Variants of a nanobody against an IclR-like helix-turn-helix protein

Our target is an IclR-like helix-turn-helix domain-containing protein from Sphingomonas.

Here is its sequence: MSDPLRLRYPAHHPLPDTSLQEGTPPRMPLGAAPPGDGAGSGIEPPSPTELDRARALLHQQRARSAAFASARALFQDPAWDILLGLFVAYEEGTPLTIDAVQAATGLSEVTIRRWLLTLEHRGLITCWPHTAAWPQRSLGLTDEALKMMLQFLQEI

And here is the starting nanobody, numbered straight along the chain: QVQLVESGGGLVQPGGSLRLSCVASGFTYTPDNLVFSGWFRQAPGKEREGLSRINSGDPVVTSYSDSVKGRFTISRDNAKNTVYLQMNSLKPEDTAVYYCARFVLDLDTDEEYDYWGQGTQVTVSS

The predicted pose of the binder on its target:
């Protein structure tokens, strides 16, 4: 079993800054050309990367939460939010601790602990070092989960 | 009453091997509980160190501390309610009391229970 932590260190900026997590909705739909080039002849826009697609999904979830704030409980998907967040962190080379993921997701301590333990039990994430206190442990996708995430993100 | 009992410790020369067992009694696996088992050690004057963890379900998921990765292997036999630690290439710095632990999350109540064994001594000396 590979150790994804060793592949993701070192990070000089350990948390995603707000410019990477929140902002105005992207103006570019998945698979669409960037705006501003109307000529189109002979130049095709770059396809979105898996990271671009993961960021768009996170943005969509945040936009949905804002639009339906009074009914937010109807649209909870904690496991997916955690997996997407860890995928983005992996692609950006930013290690995440449990307390950073809790802060970013807004989940209660009980809820995030339940889902992290469940995801670890199913082999989708790893949590290390086991000697650190729970909130300071680092999180990462397993190799299996990363392959599943890449396959999914390539197909949407 | 859940009890964990370690066995398989003893005196071994550097480079040698030992296999530890941890048998649980009074414990039952249920579909609504998440269970992890782990091995820890504590040398005199040092803090307890986590070595390895294994899940109870499928697929089998294991993890190791850097200090033992490649030398130690955790495994389990759920039908025997037993968790093992195979220790190879033992070094004098592996000398410690070794403990097994079992961590349970009850998915119906979100309550957590930790069970610990009393420990078994491992001594690596020429």
């Amino acid at each position: 079993m590979s150790d994804p932590l060793r592949l993701r260190y070192p990070a000089h900026h350990p948390l995603p800054d707000t410019s990477l997590q929140e902002g105005t909705p992207p103006r570019m739909p998945l698979g669409a050309a960037p705006p501003g080039d109307g000529a189109g002849s002979g130049i095709e826009p770059p396809s979105p990367t898996e990271l671009d697609r993961a960021r768009a999904l996170l943005h969509q979830q945040r936009a949905r939460s804002a639009a339906f704030a009074s009914a937010r409980a109807l649209f909870q998907d904690p496991a997916w939010d955690i997996l997407l967040g860890l995928f983005v962190a992996y692609e950006e080379g930013t290690p995440l601790t449990i307390d950073a993921v809790q802060a970013a997701t807004g989940l209660s301590e009980v809820t995030i602990r339940r889902w992290l333990l469940t995801l670890e039990h199913r082999g989708l994430i790893t949590c290390w070092p086991h000697t650190a206190a729970w909130p300071q442990r680092s999180l990462g996708l397993t190799d299996e989960a990363l392959k599943m995430m890449l396959q999914f993100l390539q197909e949407i | 009453q859940v009890q964990l009992v370690e066995s398989g410790g003893g005196l071994v020369q550097p480079g040698g091997s030992l296999r530890l067992s941890c048998v649980a009694s009074g414990f039952t696996y249920t579909p609504d509980n998440l269970v992890f088992s782990g091995w820890f050690r504590q040398a005199p004057g040092k803090e307890r160190e986590g070595l390895s963890r294994i899940n109870s379900g499928d697929p089998v998921v294991t993890s190791y501390s850097d200090s033992v990765k490649g030398r130690f292997t955790i495994s389990r036999d759920n039908a025997k309610n037993t968790v093992y630690l195979q220790m190879n290439s033992l070094k004098p710095e592996d000398t410690a009391v070794y403990y097994c632990a079992r961590f349970v999350l009850d998915l119906d109540t979100d309550e957590e229970y930790d069970y610990w064994g009393q420990g078994t001594q491992v001594t690596v000396s020429s």

Nothing here comes from an assay; every structure and every effect on binding is a prediction.

We begin with Leu34→Ile in the binder's CDR1, where the leucine rests against Thr118 and His121 on a target helix. Predicted binding with this edit worsens, and the start remains the running best. The variant cannot be placed reliably on the target, so we have no new contacts to read. Isoleucine is about as large and greasy as leucine but branches closer to the backbone, which suggests that shape matters here.

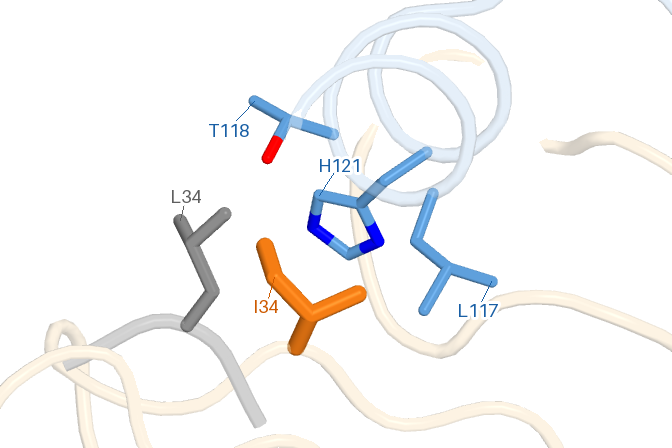
Leu34→Ile beside target Leu117, Thr118 and His121, with the old side chain gray, the new one orange and the target's residues blue. In every panel, a dashed line is a polar contact in that particular model; a bond that most other predictions lack is treated as absent in the text.

Next is Gly57→Pro in CDR2, where the glycine only grazes the target's His121. The model reports severely impaired binding, and we leave the edit behind. No dependable complex emerges. Proline restricts the backbone and has no amide hydrogen to donate, and either change could upset this loop.

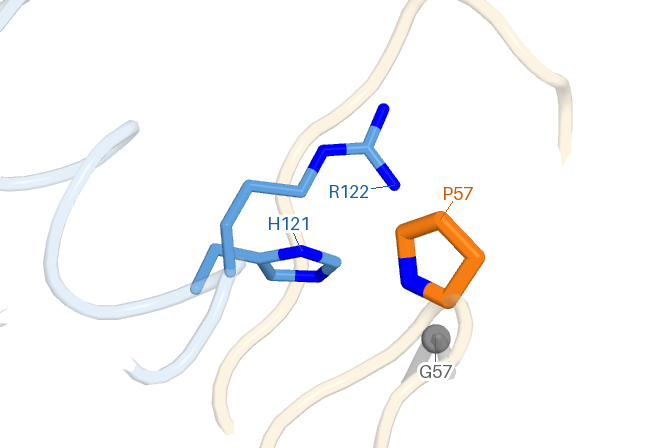
Gly57→Pro laid onto the earlier pose, near target His121 and Arg122.

Back in CDR1, Phe36→Ile replaces a ring that lies against the target's Glu120 and His121. For predicted binding, the direction is downward, so phenylalanine stays. Where this variant sits is uncertain, but a smaller, branched side chain probably cannot cover the surface that the flat ring does.

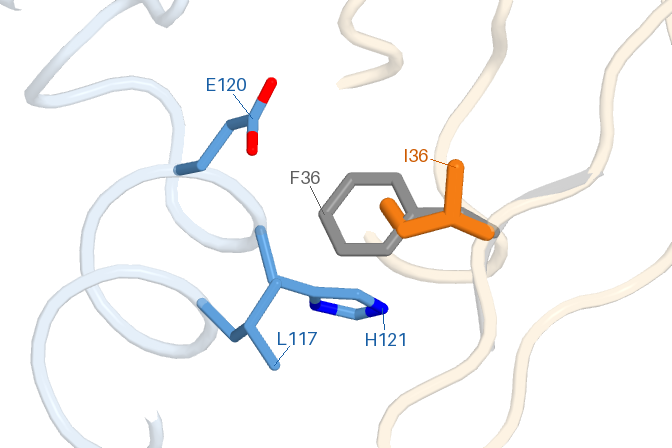
Phe36→Ile laid onto the earlier pose, near target Leu117, Glu120 and His121.

Now take Leu107→Ile in CDR3. This leucine leans on the target's Arg114 and hydrogen-bonds to it through its own backbone. Make the change, and the modelled hold on the target is far looser, so the start is still the running best. Without a trustworthy structure, we can only suspect that branching next to the backbone disturbs that hydrogen bond.

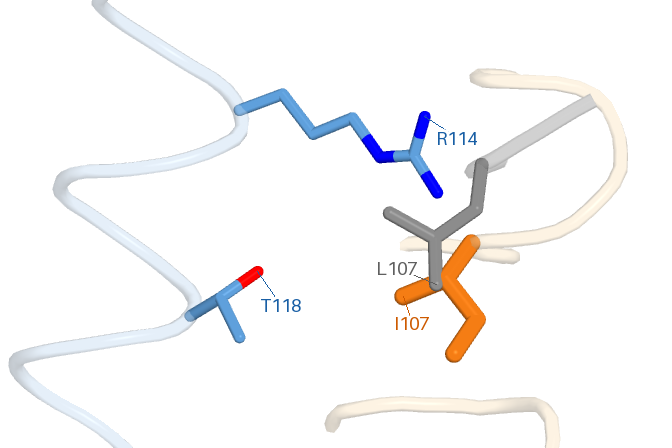
Leu107→Ile beside target Arg114 and Thr118.

Nearby, Leu105→Tyr changes a binder residue that touches the target's helical Arg114 and Leu117. Predicted binding improves, and this variant becomes the running best. The binder shifts, with tyrosine meeting the same target residues. The contacts alone don't explain the gain, though a broad ring may cover the leucine and the long arginine side chain more fully.

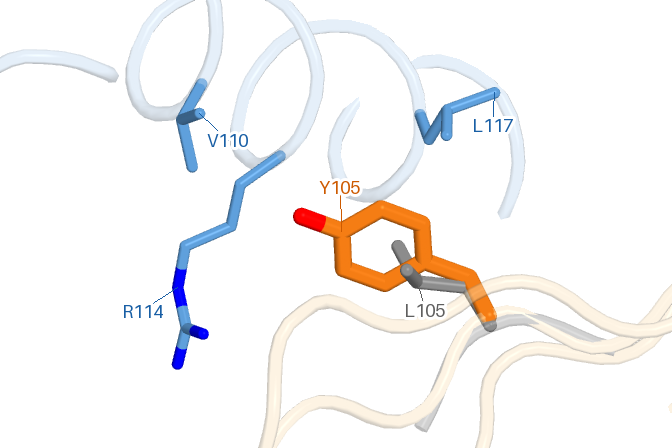
Leu105→Tyr with the old binder laid onto the new pose, near target Val110, Arg114 and Leu117.

With Tyr105 carried forward, we come to Asp110→Ile in CDR3. The binder's aspartate touches the target's Val110 and forms a salt bridge with its Arg114. The prediction is for greatly impaired binding, so aspartate stays. The variant finds no convincing position. Isoleucine might suit a neighboring valine, but it cannot pair with arginine's charge, and that is the likely cost.

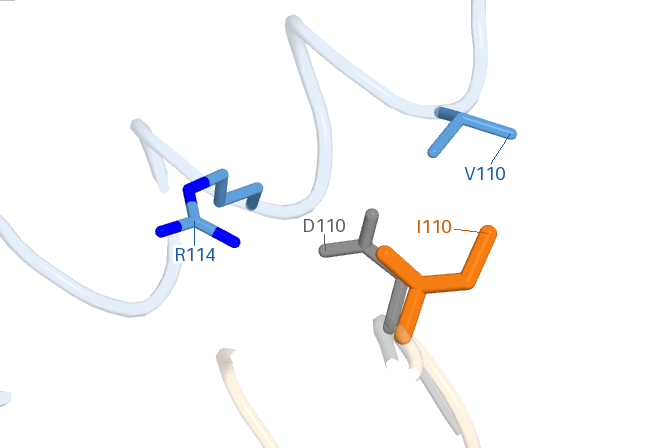
Asp110→Ile laid onto the earlier pose, near target Val110 and Arg114.

Leu107→Tyr returns us to the binder leucine that lies against the target's Arg114 and bonds to it through the backbone. Computed binding moves downward, and the running best stands. The binder adopts a different pose, in which tyrosine still touches Arg114 and hydrogen-bonds to the target's Thr118. The backbone bond is gone, however, and the new bond apparently does not make up for the rearrangement.

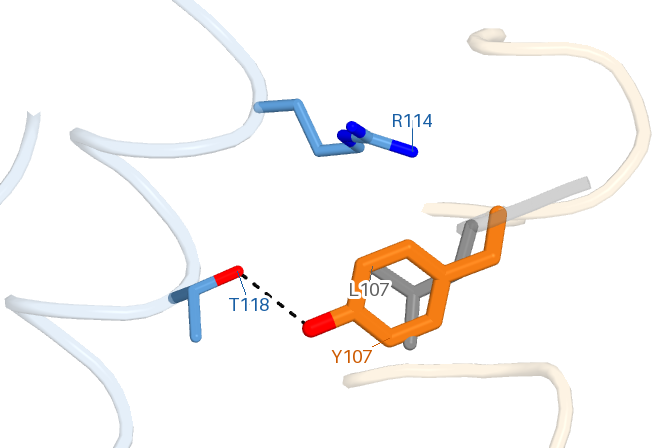
Leu107→Tyr with the old binder laid onto the new pose, near target Arg114 and Thr118.

Consider Leu34→Gln. In the running best, this CDR1 leucine nestles against the target's Leu117, Thr118 and His121. With this change the expected hold is much looser, and we keep leucine. There is no reliable structure to inspect, but a polar amide is plausibly a poor match for a partly greasy patch, where it would have to shed water.

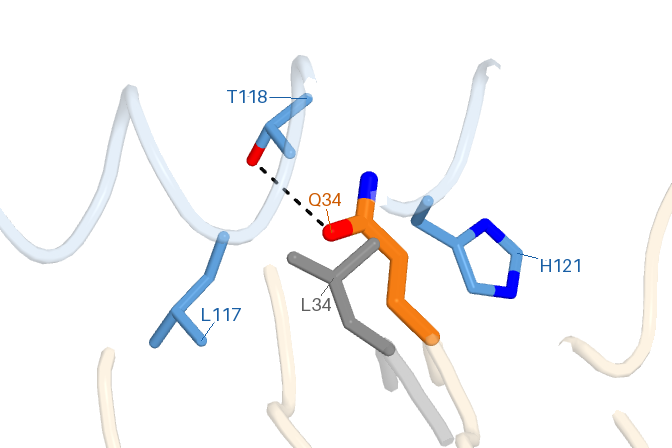
Leu34→Gln beside target Leu117, Thr118 and His121.

Phe36→Thr puts a small polar residue in place of the binder's ring at the target's Glu120 and His121. Predicted binding worsens sharply, and the edit is dropped. The model cannot settle on a placement. Like isoleucine, threonine is short and branched, so it probably lacks the reach this position needs.

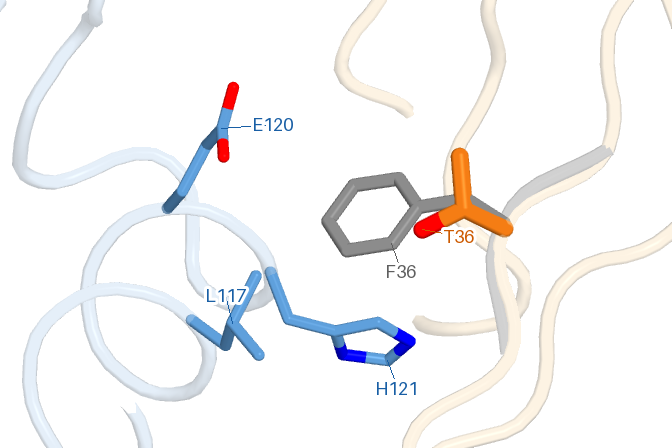
Phe36→Thr laid onto the earlier pose, near target Leu117, Glu120 and His121.

Now Leu34→Ile comes up again, this time alongside Tyr105, with the leucine touching the target's Leu117 as well as Thr118 and His121. The model returns strongly impaired binding, so the running best is unchanged. The complex is again uncertain. Taken with glutamine, this suggests that the site prefers both the greasiness of leucine and its particular shape.

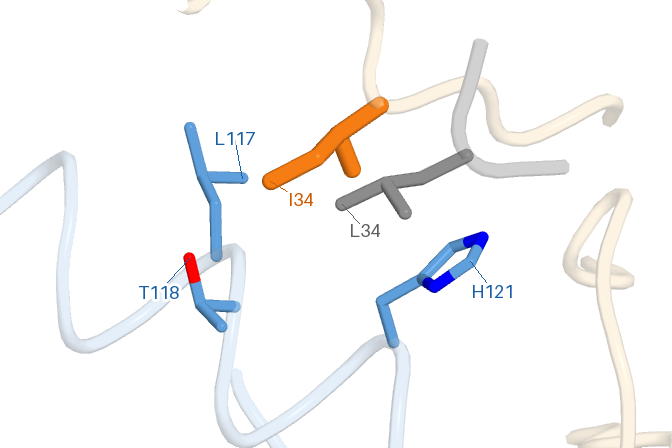
Leu34→Ile with target Leu117, Thr118 and His121.

Over in CDR2, Pro59→Ile replaces a proline that just brushes the target's Arg122. The direction of predicted binding is upward, and Ile59 joins Tyr105 in the running best. Isoleucine reaches the target's Gly123, in a loop, and Glu144, in a helix. The binder also shifts, so that its Val61 meets the target's Thr126 and the backbone of its framework Tyr64 hydrogen-bonds to the target's Trp128. The gain may come from the new side chain, from a freer loop settling against that strand, or from both.

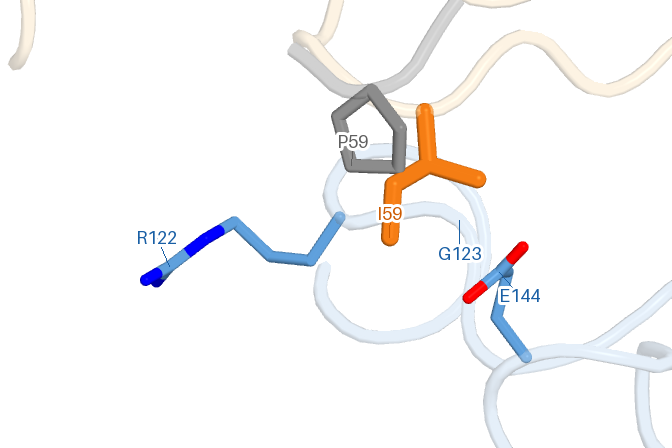
Pro59→Ile beside target Arg122, Gly123 and Glu144.

In the same loop, Ser56→Lys changes a serine that hydrogen-bonds to the target's His121. The effect on the modelled hold is to loosen it, so serine stays. Lysine merely skims His121, and the bond from binder Tyr64 to target Trp128 disappears too. A short hydroxyl seems to suit this histidine better than a long, charged chain.

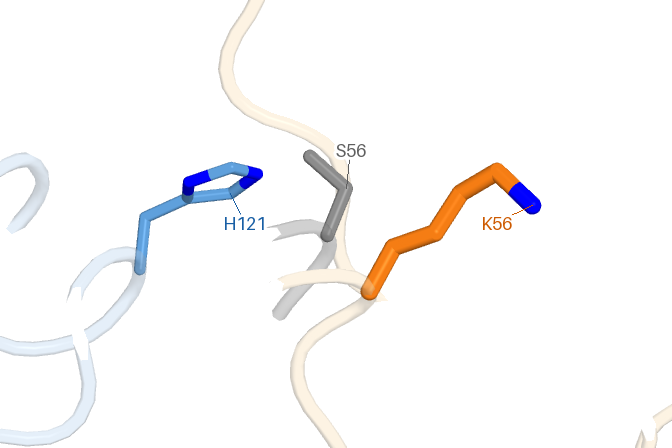
Ser56→Lys beside target His121.

Then we have Glu112→Trp in CDR3, where the glutamate now lies against the target's Arg113 and forms a salt bridge with it. Computed binding worsens, and we keep glutamate. In a shifted pose, tryptophan touches the target's Pro4, Leu5 and Leu117. The binder's Phe36 and Phe103 also pick up target Leu5, and its Tyr105 reaches target Arg113. But the salt bridge goes, as do the hydrogen bonds from binder Ser56 and Tyr64 and the contact between binder Val61 and target Thr126. The added greasy contact apparently does not repay those losses.

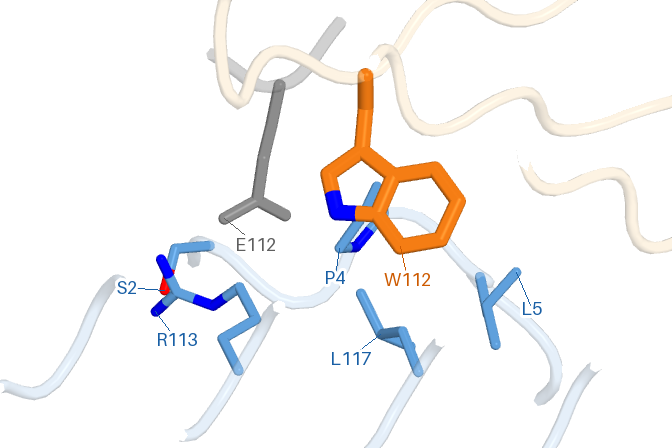
Glu112→Trp among target Ser2, Pro4, Leu5, Arg113 and Leu117.

We revisit Phe36→Thr with Ile59 in place, and with the binder's ring now spanning the target's Leu117, Glu120 and His121. The model's answer is heavily impaired binding, and phenylalanine remains. Once more there is no credible placement, which suggests that the added CDR2 contacts cannot stand in for this ring.

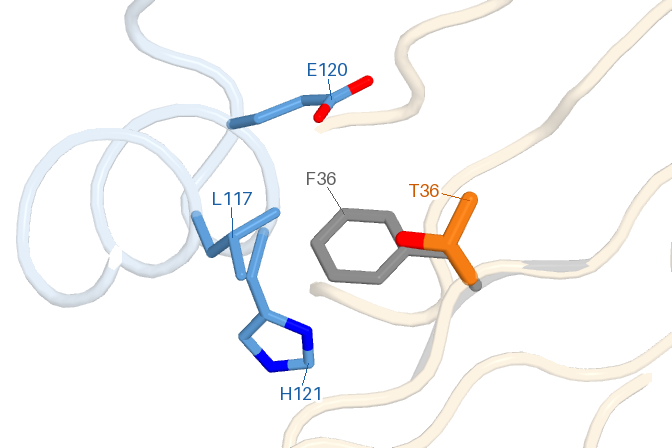
Phe36→Thr overlaid on the earlier pose, with target Leu117, Glu120 and His121.

Val61→Ala trims a CDR2 side chain that sits against the target's Gly123 and Thr126. Predicted binding moves upward, and Ala61 enters the running best. Alanine makes only glancing contact with the target's Glu120, Gly123, Ile125, Thr126 and Thr142, while the binder's Tyr105 gains contact with target Arg113. Perhaps less bulk here lets the rest of the interface seat more comfortably.

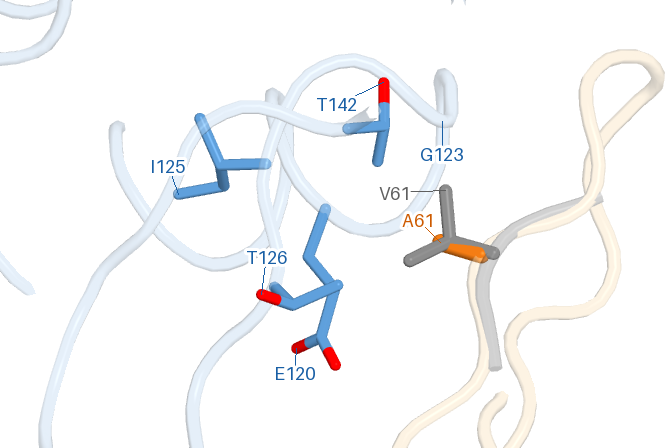
Val61→Ala with the old binder laid onto the new pose, near target Glu120, Gly123, Ile125, Thr126 and Thr142.

With Leu107→Phe, we change a binder leucine whose contact at this stage is its backbone hydrogen bond to the target's Arg114. The predicted hold is neither clearly tighter nor looser, and the running best keeps leucine. Phenylalanine preserves the bond and lays its ring against Arg114, while binder Asp110 loses touch with target Val110. Set beside isoleucine and tyrosine, this suggests that a larger side chain is tolerated provided the backbone bond survives.

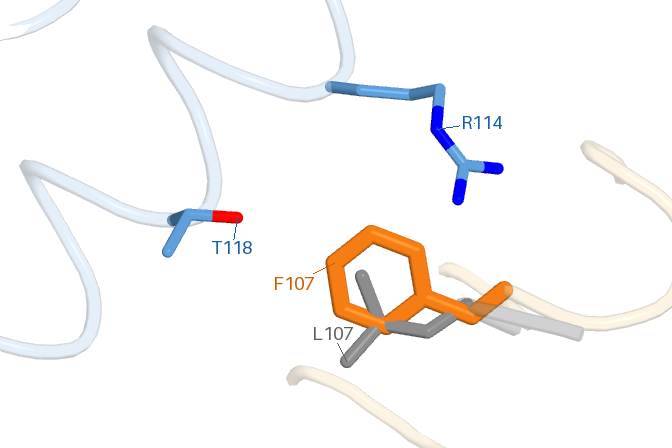
Leu107→Phe beside target Arg114 and Thr118.

Gly57→Thr adds a side chain where the binder's glycine now makes a backbone-to-backbone hydrogen bond with the target's His121. Predicted binding worsens greatly, so glycine stays. The pose shifts, yet threonine touches His121 and hydrogen-bonds to its backbone, so the contacts don't account for the loss. Since proline also fares badly, the loop may need a backbone shape that glycine adopts most easily.

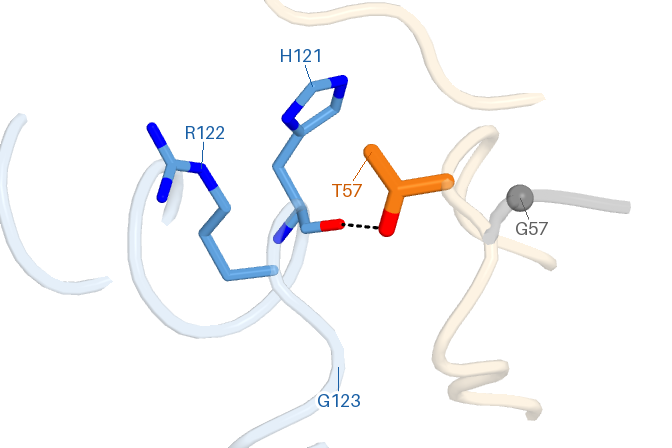
Gly57→Thr beside target His121, Arg122 and Gly123.

The best design overall, then, carries Leu105→Tyr, Pro59→Ile and Val61→Ala. It is predicted to bind far better than the start, and its interface is modelled with confidence.

Here is its sequence: QVQLVESGGGLVQPGGSLRLSCVASGFTYTPDNLVFSGWFRQAPGKEREGLSRINSGDIVATSYSDSVKGRFTISRDNAKNTVYLQMNSLKPEDTAVYYCARFVYDLDTDEEYDYWGQGTQVTVSS

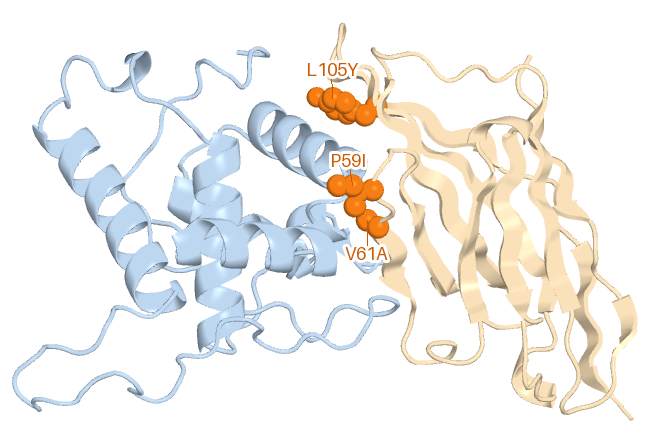
The whole final complex, with the target pale blue, the binder pale orange and the side chains that differ from the start as orange spheres.

So what does this target want from a binder? The predictions favor close coverage of its helical stretch from Leu117 to His121, using leucine at binder position 34 and a phenylalanine ring at 36. Around the target's His121, they favor the compact hydrogen-bonding run of binder Asn55, Ser56 and Gly57. The binder's Arg53 pairs with target Glu120, although neither it nor Asn55 is tested by an edit.

In CDR3, the predictions favor tyrosine at 105, leucine or phenylalanine at 107 with the backbone bond intact, and acidic residues at 110 and 112 to meet the target's Arg114 and Arg113. Near the target's Gly123 and the strand beyond it, they favor a hydrophobic isoleucine at binder position 59 and a small alanine at 61, with the backbone of binder Tyr64 bonded to target Trp128.

They argue against side chains that branch next to the backbone at binder positions 34, 36 and 107, a polar amide at 34, a long charged chain at 56, replacing the glycine at 57, and trading either CDR3 salt bridge for hydrophobic bulk.